# Recognition of ribosomal RNA methyltransferase H by a minibinder

The starting design was a 66-residue minibinder modelled against ribosomal RNA large subunit methyltransferase H from Sorangium cellulosum.

Target sequence: MRLVVAAVGRVKDKPLRAAMDEYLGRIRRYVACDEIEIQDGPPAKVGPLLARASAGASVIAMEVGGKALGSEAFAAGVERWGSRGKGVVAFLIGGADGLPPDVSAAADDRWSLSPLTFPHRLARLVLIEQLYRAMTLLRGEPYAH

Starting binder sequence: QEALLQRILDARRAGDTAAFKRLAAQVARENPPFDDDRVEPGEPNIRIRRPGQGDSEDDVEKIYIN

Structure prediction before any mutation:
């Protein structure tokens, strides 16, 4: 399976960049994982860019209103979607105003990282860390602190 | 800053919702780049980041759409 994390906006904060790269490096020991930054803009511009970034993948929209999954259910979901089609799973994170509604509606599933609103750039780190935990669970390995 | 980010992840992993919310808000207040959504003319529409390079623009594939 191959993972794609596609998110709207750039990460400009160096400590956040470094933390994300640490966990991306850990994920990449198990599976290929691409990080894609989409230029922010109106929904009419952002939507097609997100669709292009996730073309041919199983698409998971990350939204506050999505399914709240514990770590084991999250990992099982990653494995299940990663077994479909060409084995590519794309996780989409919107900008400050969330994902375009048509992108969310077209996604194969909608998952939540937290019922609480928090900075969307921080959501990237949270997702990437959760994906690392999912990989350790799927491979029966301890989480490295 | 890196220590604060790790504390956020630890709080979430422990299920400490109150600590997660408090620390996430603190990071946002103390790091203005989190809120910098400016789009500069000539920026690529899609950036694909390569593994392991952090700050290097040589590791970023840039796609421009007319």
């Amino acid at each position: 399976m191959r993972l794609v994390v596609a998110a709207v906006g750039r990460v400009k904060d160096k400590p956040l960049r470094a933390a994300m790269d640490e966990y991306l490096g850990r994920i990449r020991r198990y599976v290929a994982c691409d990080e894609i930054e989409i230029q922010d803009g109106p929904p009419a511009k952002v939507g097609p860019l997100l669709a292009r970034a996730s073309a041919g993948a199983s698409v998971i929209a990350m939204e506050v209103g999505g399914k709240a999954l514990g770590s084991e259910a999250f990992a099982a979901g990653v494995e299940r979607w990663g077994s479909r089609g060409k084995g590519v799973v794309a996780f989409l994170i919107g900008g400050a105003d969330g994902l375009p509604p048509d992108v969310s509606a077209a996604a194969d599933d909608r998952w939540s990282l937290s019922p609480l609103t928090f900075p969307h750039r921080l959501a990237r780190l949270v997702l990437i860390e959760q994906l690392y935990r999912a990989m350790t669970l799927l491979r029966g390995e301890p989480y490295a602190h | 800053q890196e220590a604060l980010l790790q504390r956020i992840l630890d709080a979430r992993r422990a299920g400490d919702t109150a600590a997660f919310k408090r620390l996430a808000a603190q990071v946002a207040r103390e790091n203005p780049p989190f809120d910098d959504d400016r789009v500069e003319p000539g920026e690529p529409n899609i950036r694909i980041r390569r593994p392991g390079q952090g700050d290097s623009e040589d590791d970023v594939e840039k796609i421009y759409i007319n």

The binder's first helix laid Leu5, Ile8 and Leu9 against a hydrophobic patch that included target Leu122, Leu125 and Val126. An acidic loop met target Arg10, Lys12 and Arg121, and binder residues 45 to 49 paired as a strand with target residues 35 to 39. All structures and binding outcomes described here were computed predictions, and none was measured.

Each candidate was compared with the parent sequence, the best design up to that point, and its changes were carried forward only where stated.

## The acidic loop and the periphery

D37N removed the charge from binder Asp37, which formed a salt bridge with target Arg121 but also lay near target Asp40. The change was predicted to disfavor binding. Asn37 touched target Gly9 and hydrogen-bonded to target His120, while binder Asp36 lost its backbone hydrogen bond to target Arg121. In this setting, the links to the arginine may have outweighed any relief of repulsion.

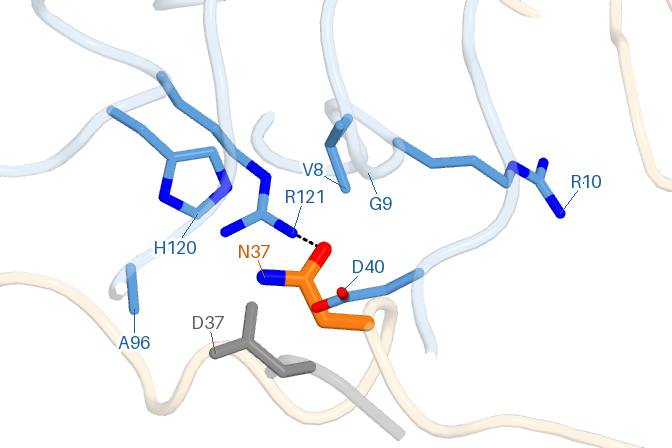
D37N near target His120 and Arg121, with the old side chain in gray, the new one in orange and target residues in blue. Throughout, dashed lines are the polar contacts of just the one model drawn; the text follows the consensus of the predictions, so the two can differ.

Q1L+G54Y altered binder Gln1, which rested on target Pro15, and binder Gly54, which grazed target Arg17 and Asp21. Binding dropped, according to the model. No reliable placement emerged, so contacts could not explain the loss.

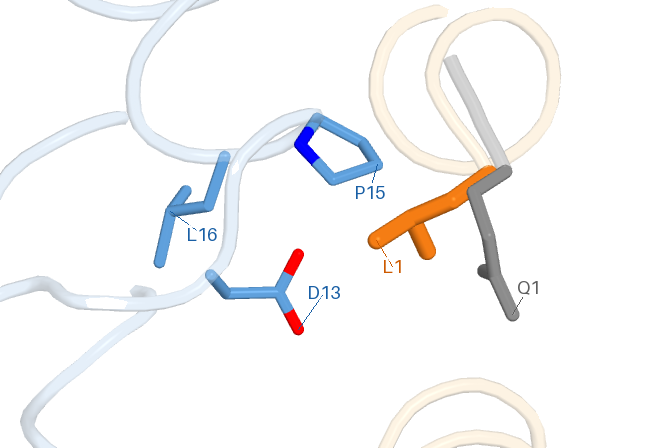
Q1L beside target Asp13, Pro15 and Leu16.

## Around the strands

In E43T+I46H, the original binder Glu43 had paired with target Arg10 and made a backbone hydrogen bond to target Gln39, while binder Ile46 lay against target Ile38, Leu49 and Arg52. With these changes, the complex was predicted to form far less readily. Its geometry was uncertain, but removing a charge pair or putting a polar ring on a largely aliphatic surface could each have been costly.

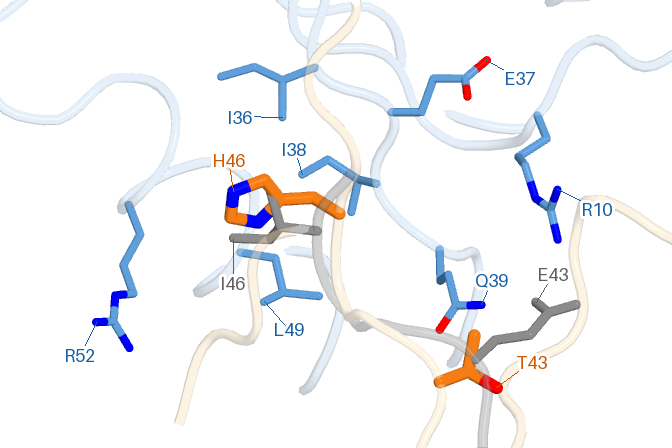
E43T+I46H with target Arg10, Ile38, Gln39, Leu49 and Arg52.

I63F enlarged a residue of the binder's second strand that only brushed target Arg52. Predicted binding worsened. The candidate could not be placed with confidence, and the cause remained open.

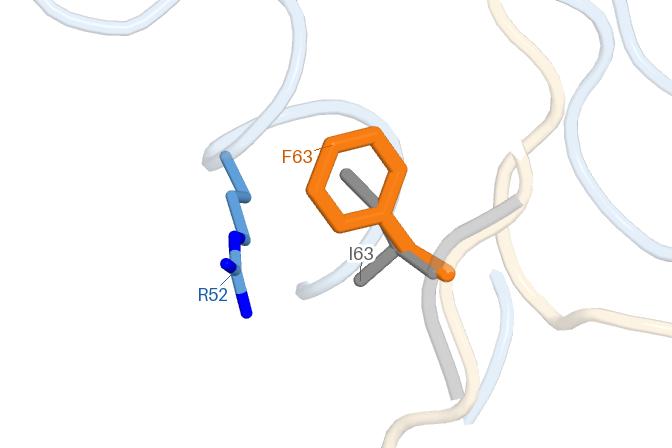
I63F beside target Arg52.

I8E+I46L changed binder Ile8, which sat on target Leu122, along with binder Ile46 on target Ile38, Leu49 and Arg52. The pair strongly disfavored binding in the model. No dependable structure resulted. A carboxylate on the hydrophobic patch was a plausible liability, although leucine's different branching might also have mattered.

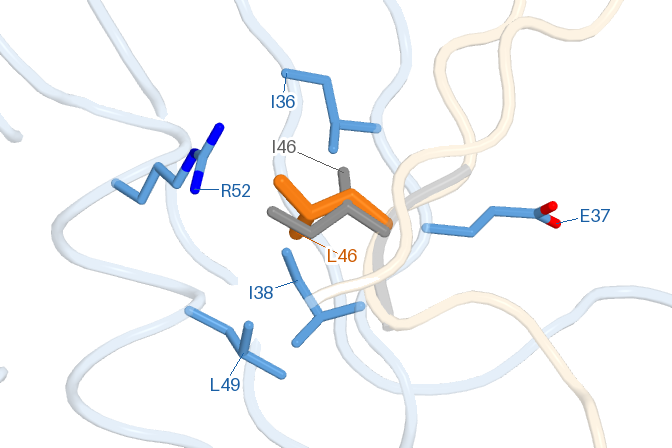
I46L among target Ile38, Leu49 and Arg52.

## The loops and the first helix

P33L replaced a binder loop proline that scarcely reached target Lys12. Modelled binding rose, and this candidate became the parent sequence. Leu33 lay against target Lys12 and Asp13, and binder Asp36 gained a backbone hydrogen bond to that lysine. The longer side chain probably covered more surface, and removing proline's ring may have let the loop settle.

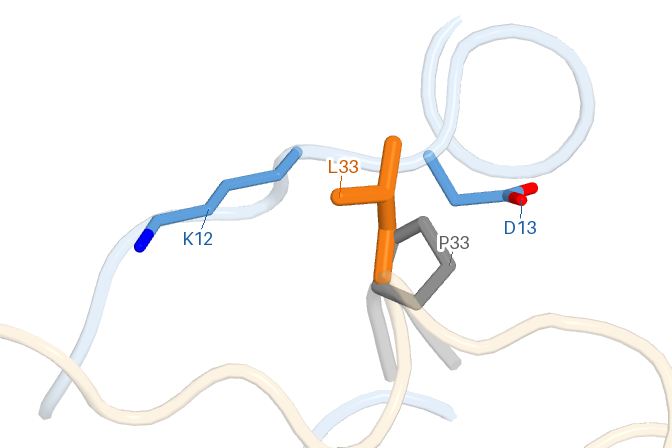
P33L beside target Lys12 and Asp13.

L9F put an aromatic ring where binder Leu9 nestled among target Tyr23, Leu125, Val126 and Glu129. Upon this change, the modelled complex formed less readily. Phe9 kept the same partners, but binder Glu2 and Leu5 lost target Pro15, and Leu5 also lost target Leu16. The added bulk seemed to lever the start of the helix away.

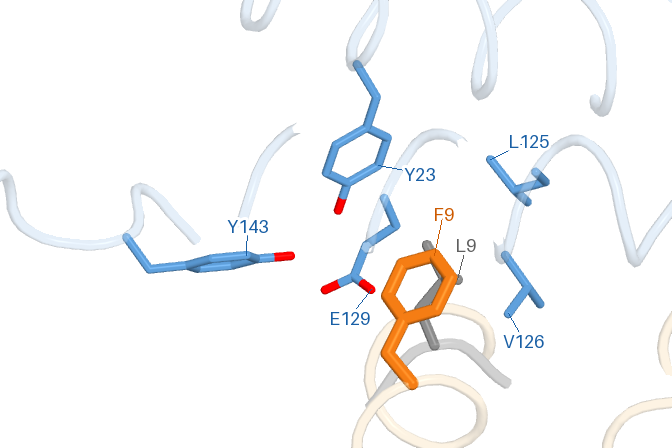
L9F among target Tyr23, Leu125, Val126 and Glu129.

P44Y+E57H replaced binder Pro44, in marginal contact with target Gln39, and binder Glu57, a salt-bridge partner of target Arg10. Predicted binding worsened greatly. No trustworthy arrangement was found, leaving the lost charge and the lost proline constraint as possible causes.

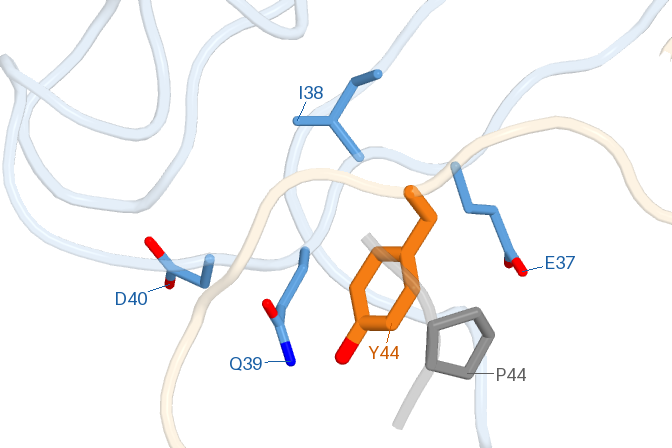
P44Y, laid onto the earlier design's pose, near target Glu37, Ile38, Gln39 and Asp40.

G15R+I65A involved binder Gly15, which had no stable target contact, and binder Ile65, which leaned on target Arg52. The combination was computed to disfavor binding. Arg15 found no steady partner, and Ala65 merely skimmed target Leu49. Lost packing at position 65 was the simplest reading, though replacing a loop glycine could also have strained the binder.

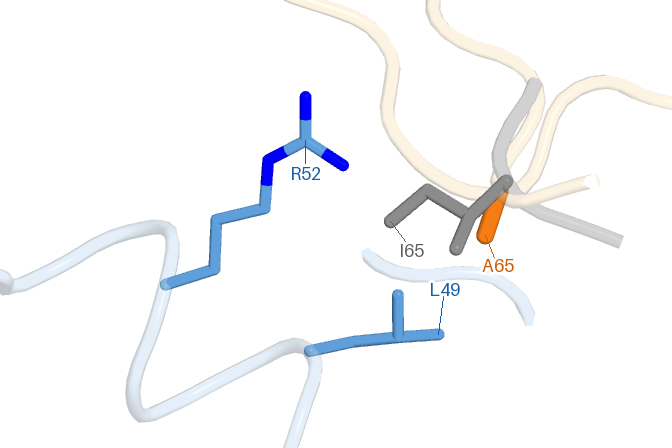
I65A beside target Leu49 and Arg52.

R12E reversed the charge of binder Arg12, which touched target Val126 and hydrogen-bonded to target Gln130 and the backbone of target Leu113. Binding fell, per the model. Glu12 kept the first two contacts but lost the backbone bond and sat near target Glu129. A carboxylate cannot ordinarily donate a hydrogen bond, and its acidic neighbor probably repelled it.

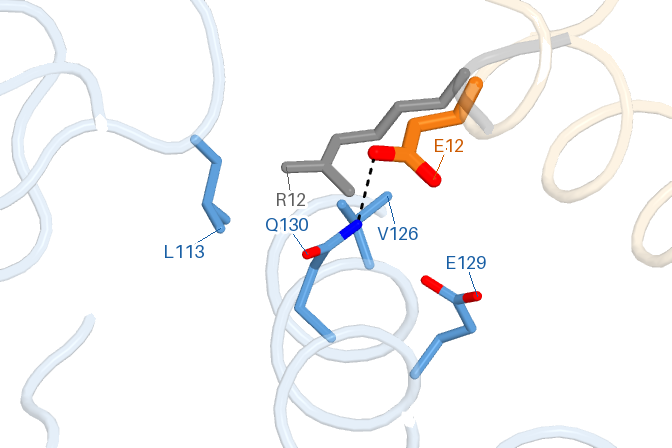
R12E among target Leu113, Val126, Glu129 and Gln130.

R12Y+D55F replaced the same arginine together with binder Asp55, which lay near the like charge of target Asp21. The complex was predicted to form more readily, and both changes entered the parent sequence. Tyr12 preserved the backbone bond to target Leu113 and packed against target Leu113, Val126 and Gln130. Binder Phe55 settled on target Asp21, Leu24 and Arg28. Broader packing at either site, or relief of repulsion, could have supplied the gain.

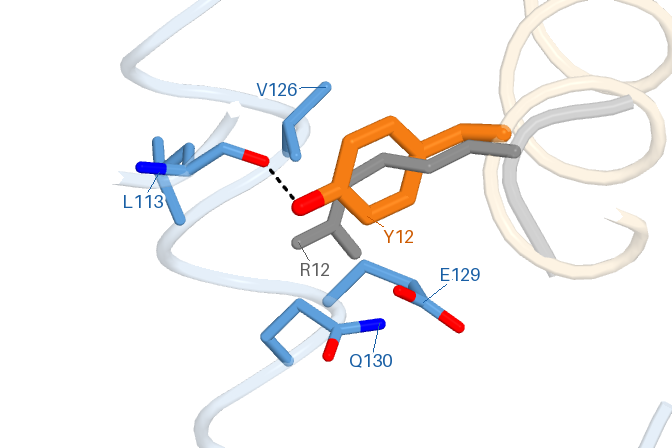
R12Y among target Leu113, Val126, Glu129 and Gln130.

F34M+D36N changed binder Phe34, which contacted target Asp13, Leu16 and Leu122, and binder Asp36, which formed a salt bridge with target Lys12. Binding was expected to worsen. Of the ring's packing partners, Met34 kept only target Leu16, while binder Asn36 offered the lysine a hydrogen bond in place of a charge pair. Either loss might have been responsible.

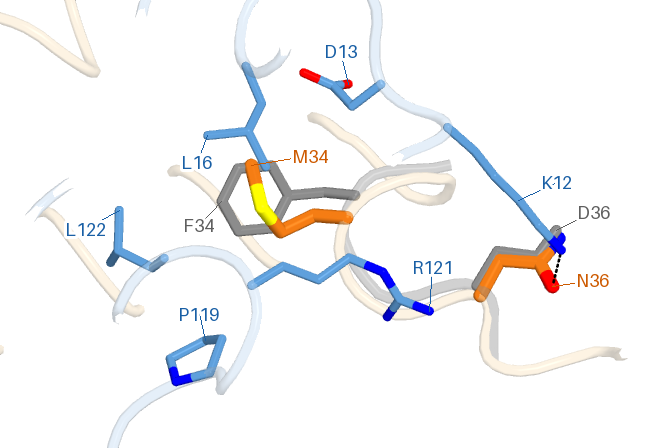
F34M+D36N with target Lys12, Asp13, Leu16, Arg121 and Leu122.

E2L+D37N altered binder Glu2, on target Pro15, and binder Asp37, then bonded to target His120 and Arg121. The predicted influence on binding was about neutral, and the parent sequence stood. Leu2 touched target Ala19, and binder Asn37 hydrogen-bonded to target Arg121. D37N alone had fared worse, so either Leu2 compensated or the intervening changes may have made asparagine more tolerable.

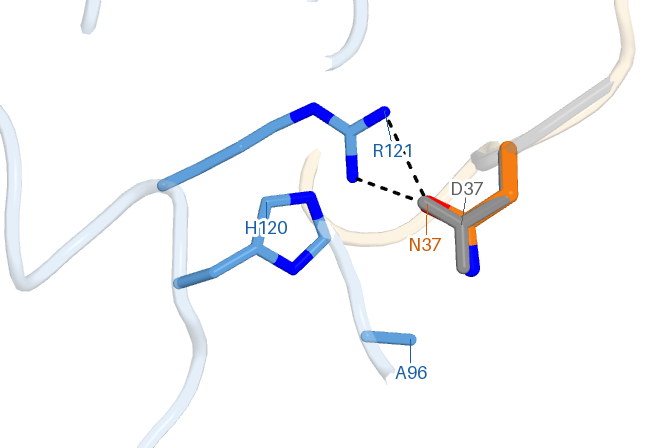
D37N near target Ala96, His120 and Arg121.

Y12L+F55M removed the binder rings resting on target Leu113, Val126 and Gln130 and on target Asp21, Leu24 and Arg28. Modelled binding dropped steeply. Leu12 retained only target Val126, and binder Met55 made no lasting contact. Hydrophobicity alone was apparently insufficient, although the two positions' contributions could not be separated.

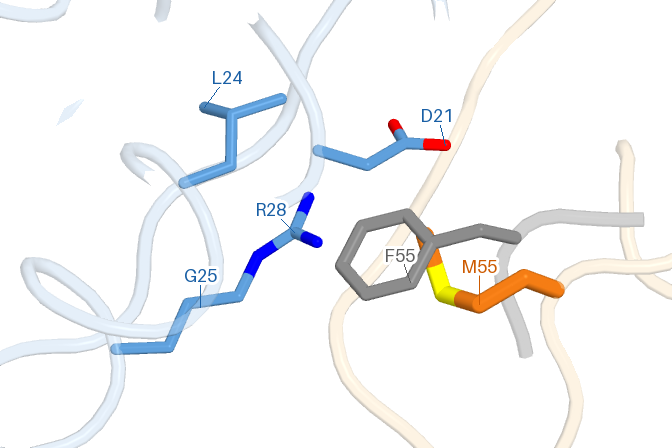
F55M beside target Asp21, Leu24, Gly25 and Arg28.

## The second helix and the connecting loops

V27Y+P51S changed binder Val27, which had no consistent target partner, and binder Pro51, which lay on target Ala32 and Cys33. Upon these changes, the computed complex formed more readily, and both joined the parent sequence. Tyr27 touched and hydrogen-bonded to target Asp13. Binder Ser51 kept proline's packing and added backbone-involving hydrogen bonds with target Cys33 and Asp34. Tyrosine's reach and the extra bonding beyond the strand were both plausible contributors.

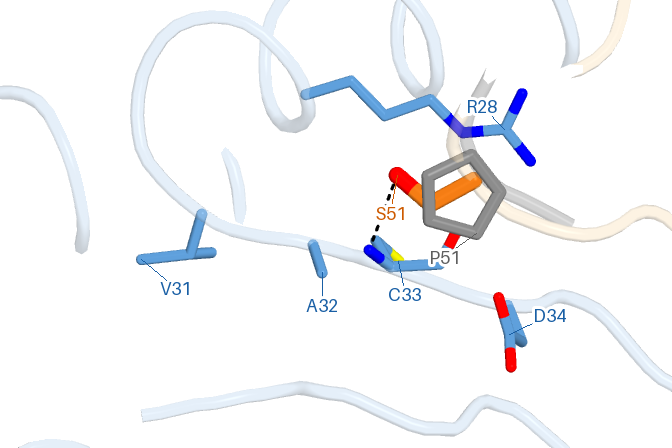
P51S beside target Ala32, Cys33 and Asp34.

E40R+E43R reversed the charges of binder Glu40 and Glu43, paired with target Lys12 and Arg10, respectively. Predicted binding worsened. Both salt bridges vanished, leaving binder Arg40 hardly touching target Gln39 and binder Arg43 close to target Arg10. This basic region appeared to prefer acidic partners.

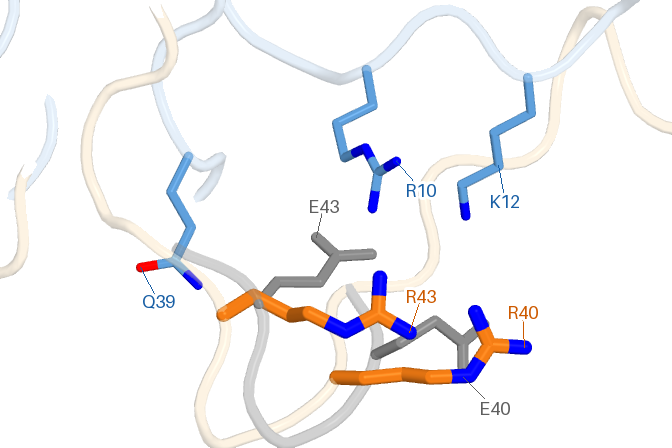
E40R+E43R near target Arg10, Lys12 and Gln39.

K21F replaced a lysine of the binder's second helix that just reached target Leu116. Its computed effect on binding was roughly neutral, and it was not retained. Phe21 spread over target Leu116, Thr117 and Phe118, but binder Thr17 lost target Leu116, so gain and loss may have cancelled.

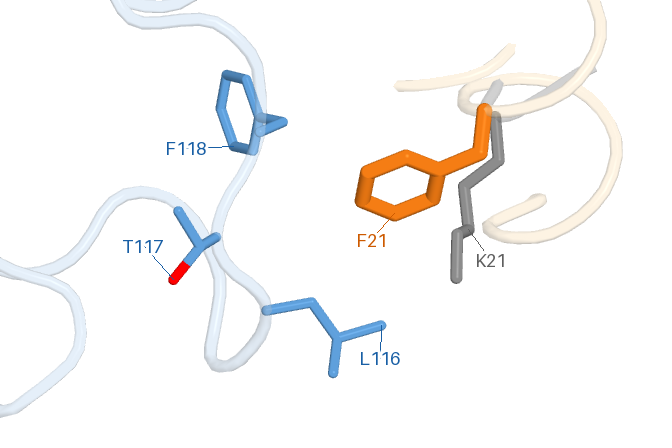
K21F beside target Leu116, Thr117 and Phe118.

N31Y enlarged binder Asn31, which lightly touched target Asp13 and Pro15. Binding declined in the model. Tyr31 only grazed target Asp13, binder Tyr27 and Phe34 stopped packing on that residue, and binder Leu33 left target Lys12. The new ring probably disturbed an already occupied site.

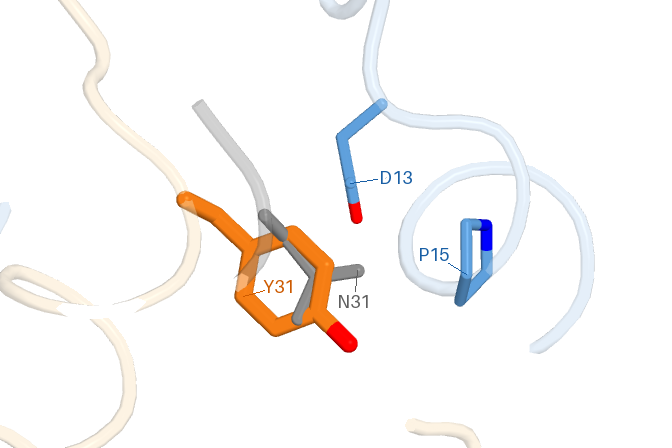
N31Y near target Asp13 and Pro15.

I8V+E43Q shortened binder Ile8, on target Leu122, and neutralized binder Glu43, which engaged target Arg10 and Gln39. The complex was predicted to form less readily. Both new residues kept only faint contact with those partners, suggesting that even conservative changes gave up useful reach or charge.

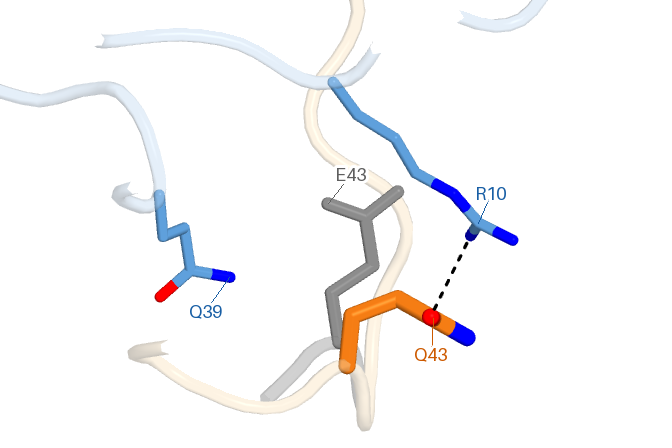
E43Q beside target Arg10 and Gln39.

## What the target asked of a binder

The best design carried R12Y+V27Y+P33L+P51S+D55F. It was predicted to bind far better than the starting design, and its interface was modelled with confidence.

Final binder sequence: QEALLQRILDAYRAGDTAAFKRLAAQYARENPLFDDDRVEPGEPNIRIRRSGQGFSEDDVEKIYIN

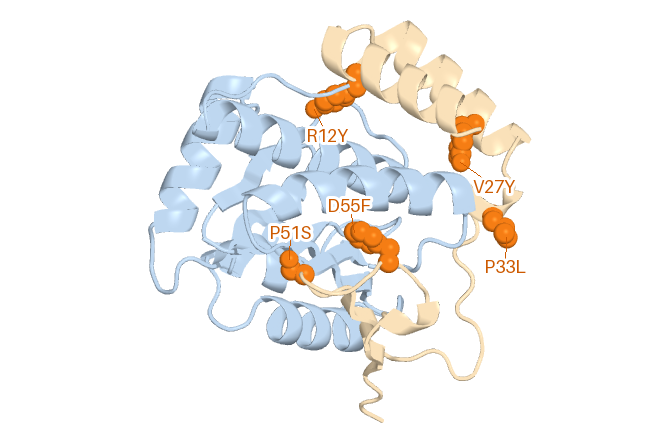
The whole final complex, with the target in pale blue, the binder in pale orange and side chains that differ from the start as orange spheres.

The predictions favored closely fitted nonpolar residues on the target's hydrophobic patch: binder Ile8, Leu9 and Phe34. Binder position 12 suited a long hydrogen-bond donor reaching the backbone of target Leu113. Acidic residues at binder positions 36, 37, 40 and 43 complemented target Lys12, Arg121 and Arg10, while the paired strand seated binder Ile46 on target Ile38 and Leu49.

Predicted gains came from extending this framework with binder Leu33, with Tyr12 plus Phe55, and with Tyr27 plus Ser51. Only Leu33 was isolated as a cause, and many of the other preferences likewise rested on paired changes.

The predictions argued against aromatic bulk at binder positions 9, 31 and 63, acids at 8 or 12, shorter side chains at 8 or 65, and positive charges at 40 and 43. On the whole, they favored added contacts that left the helix packing, loop salt bridges and strand pairing largely in place.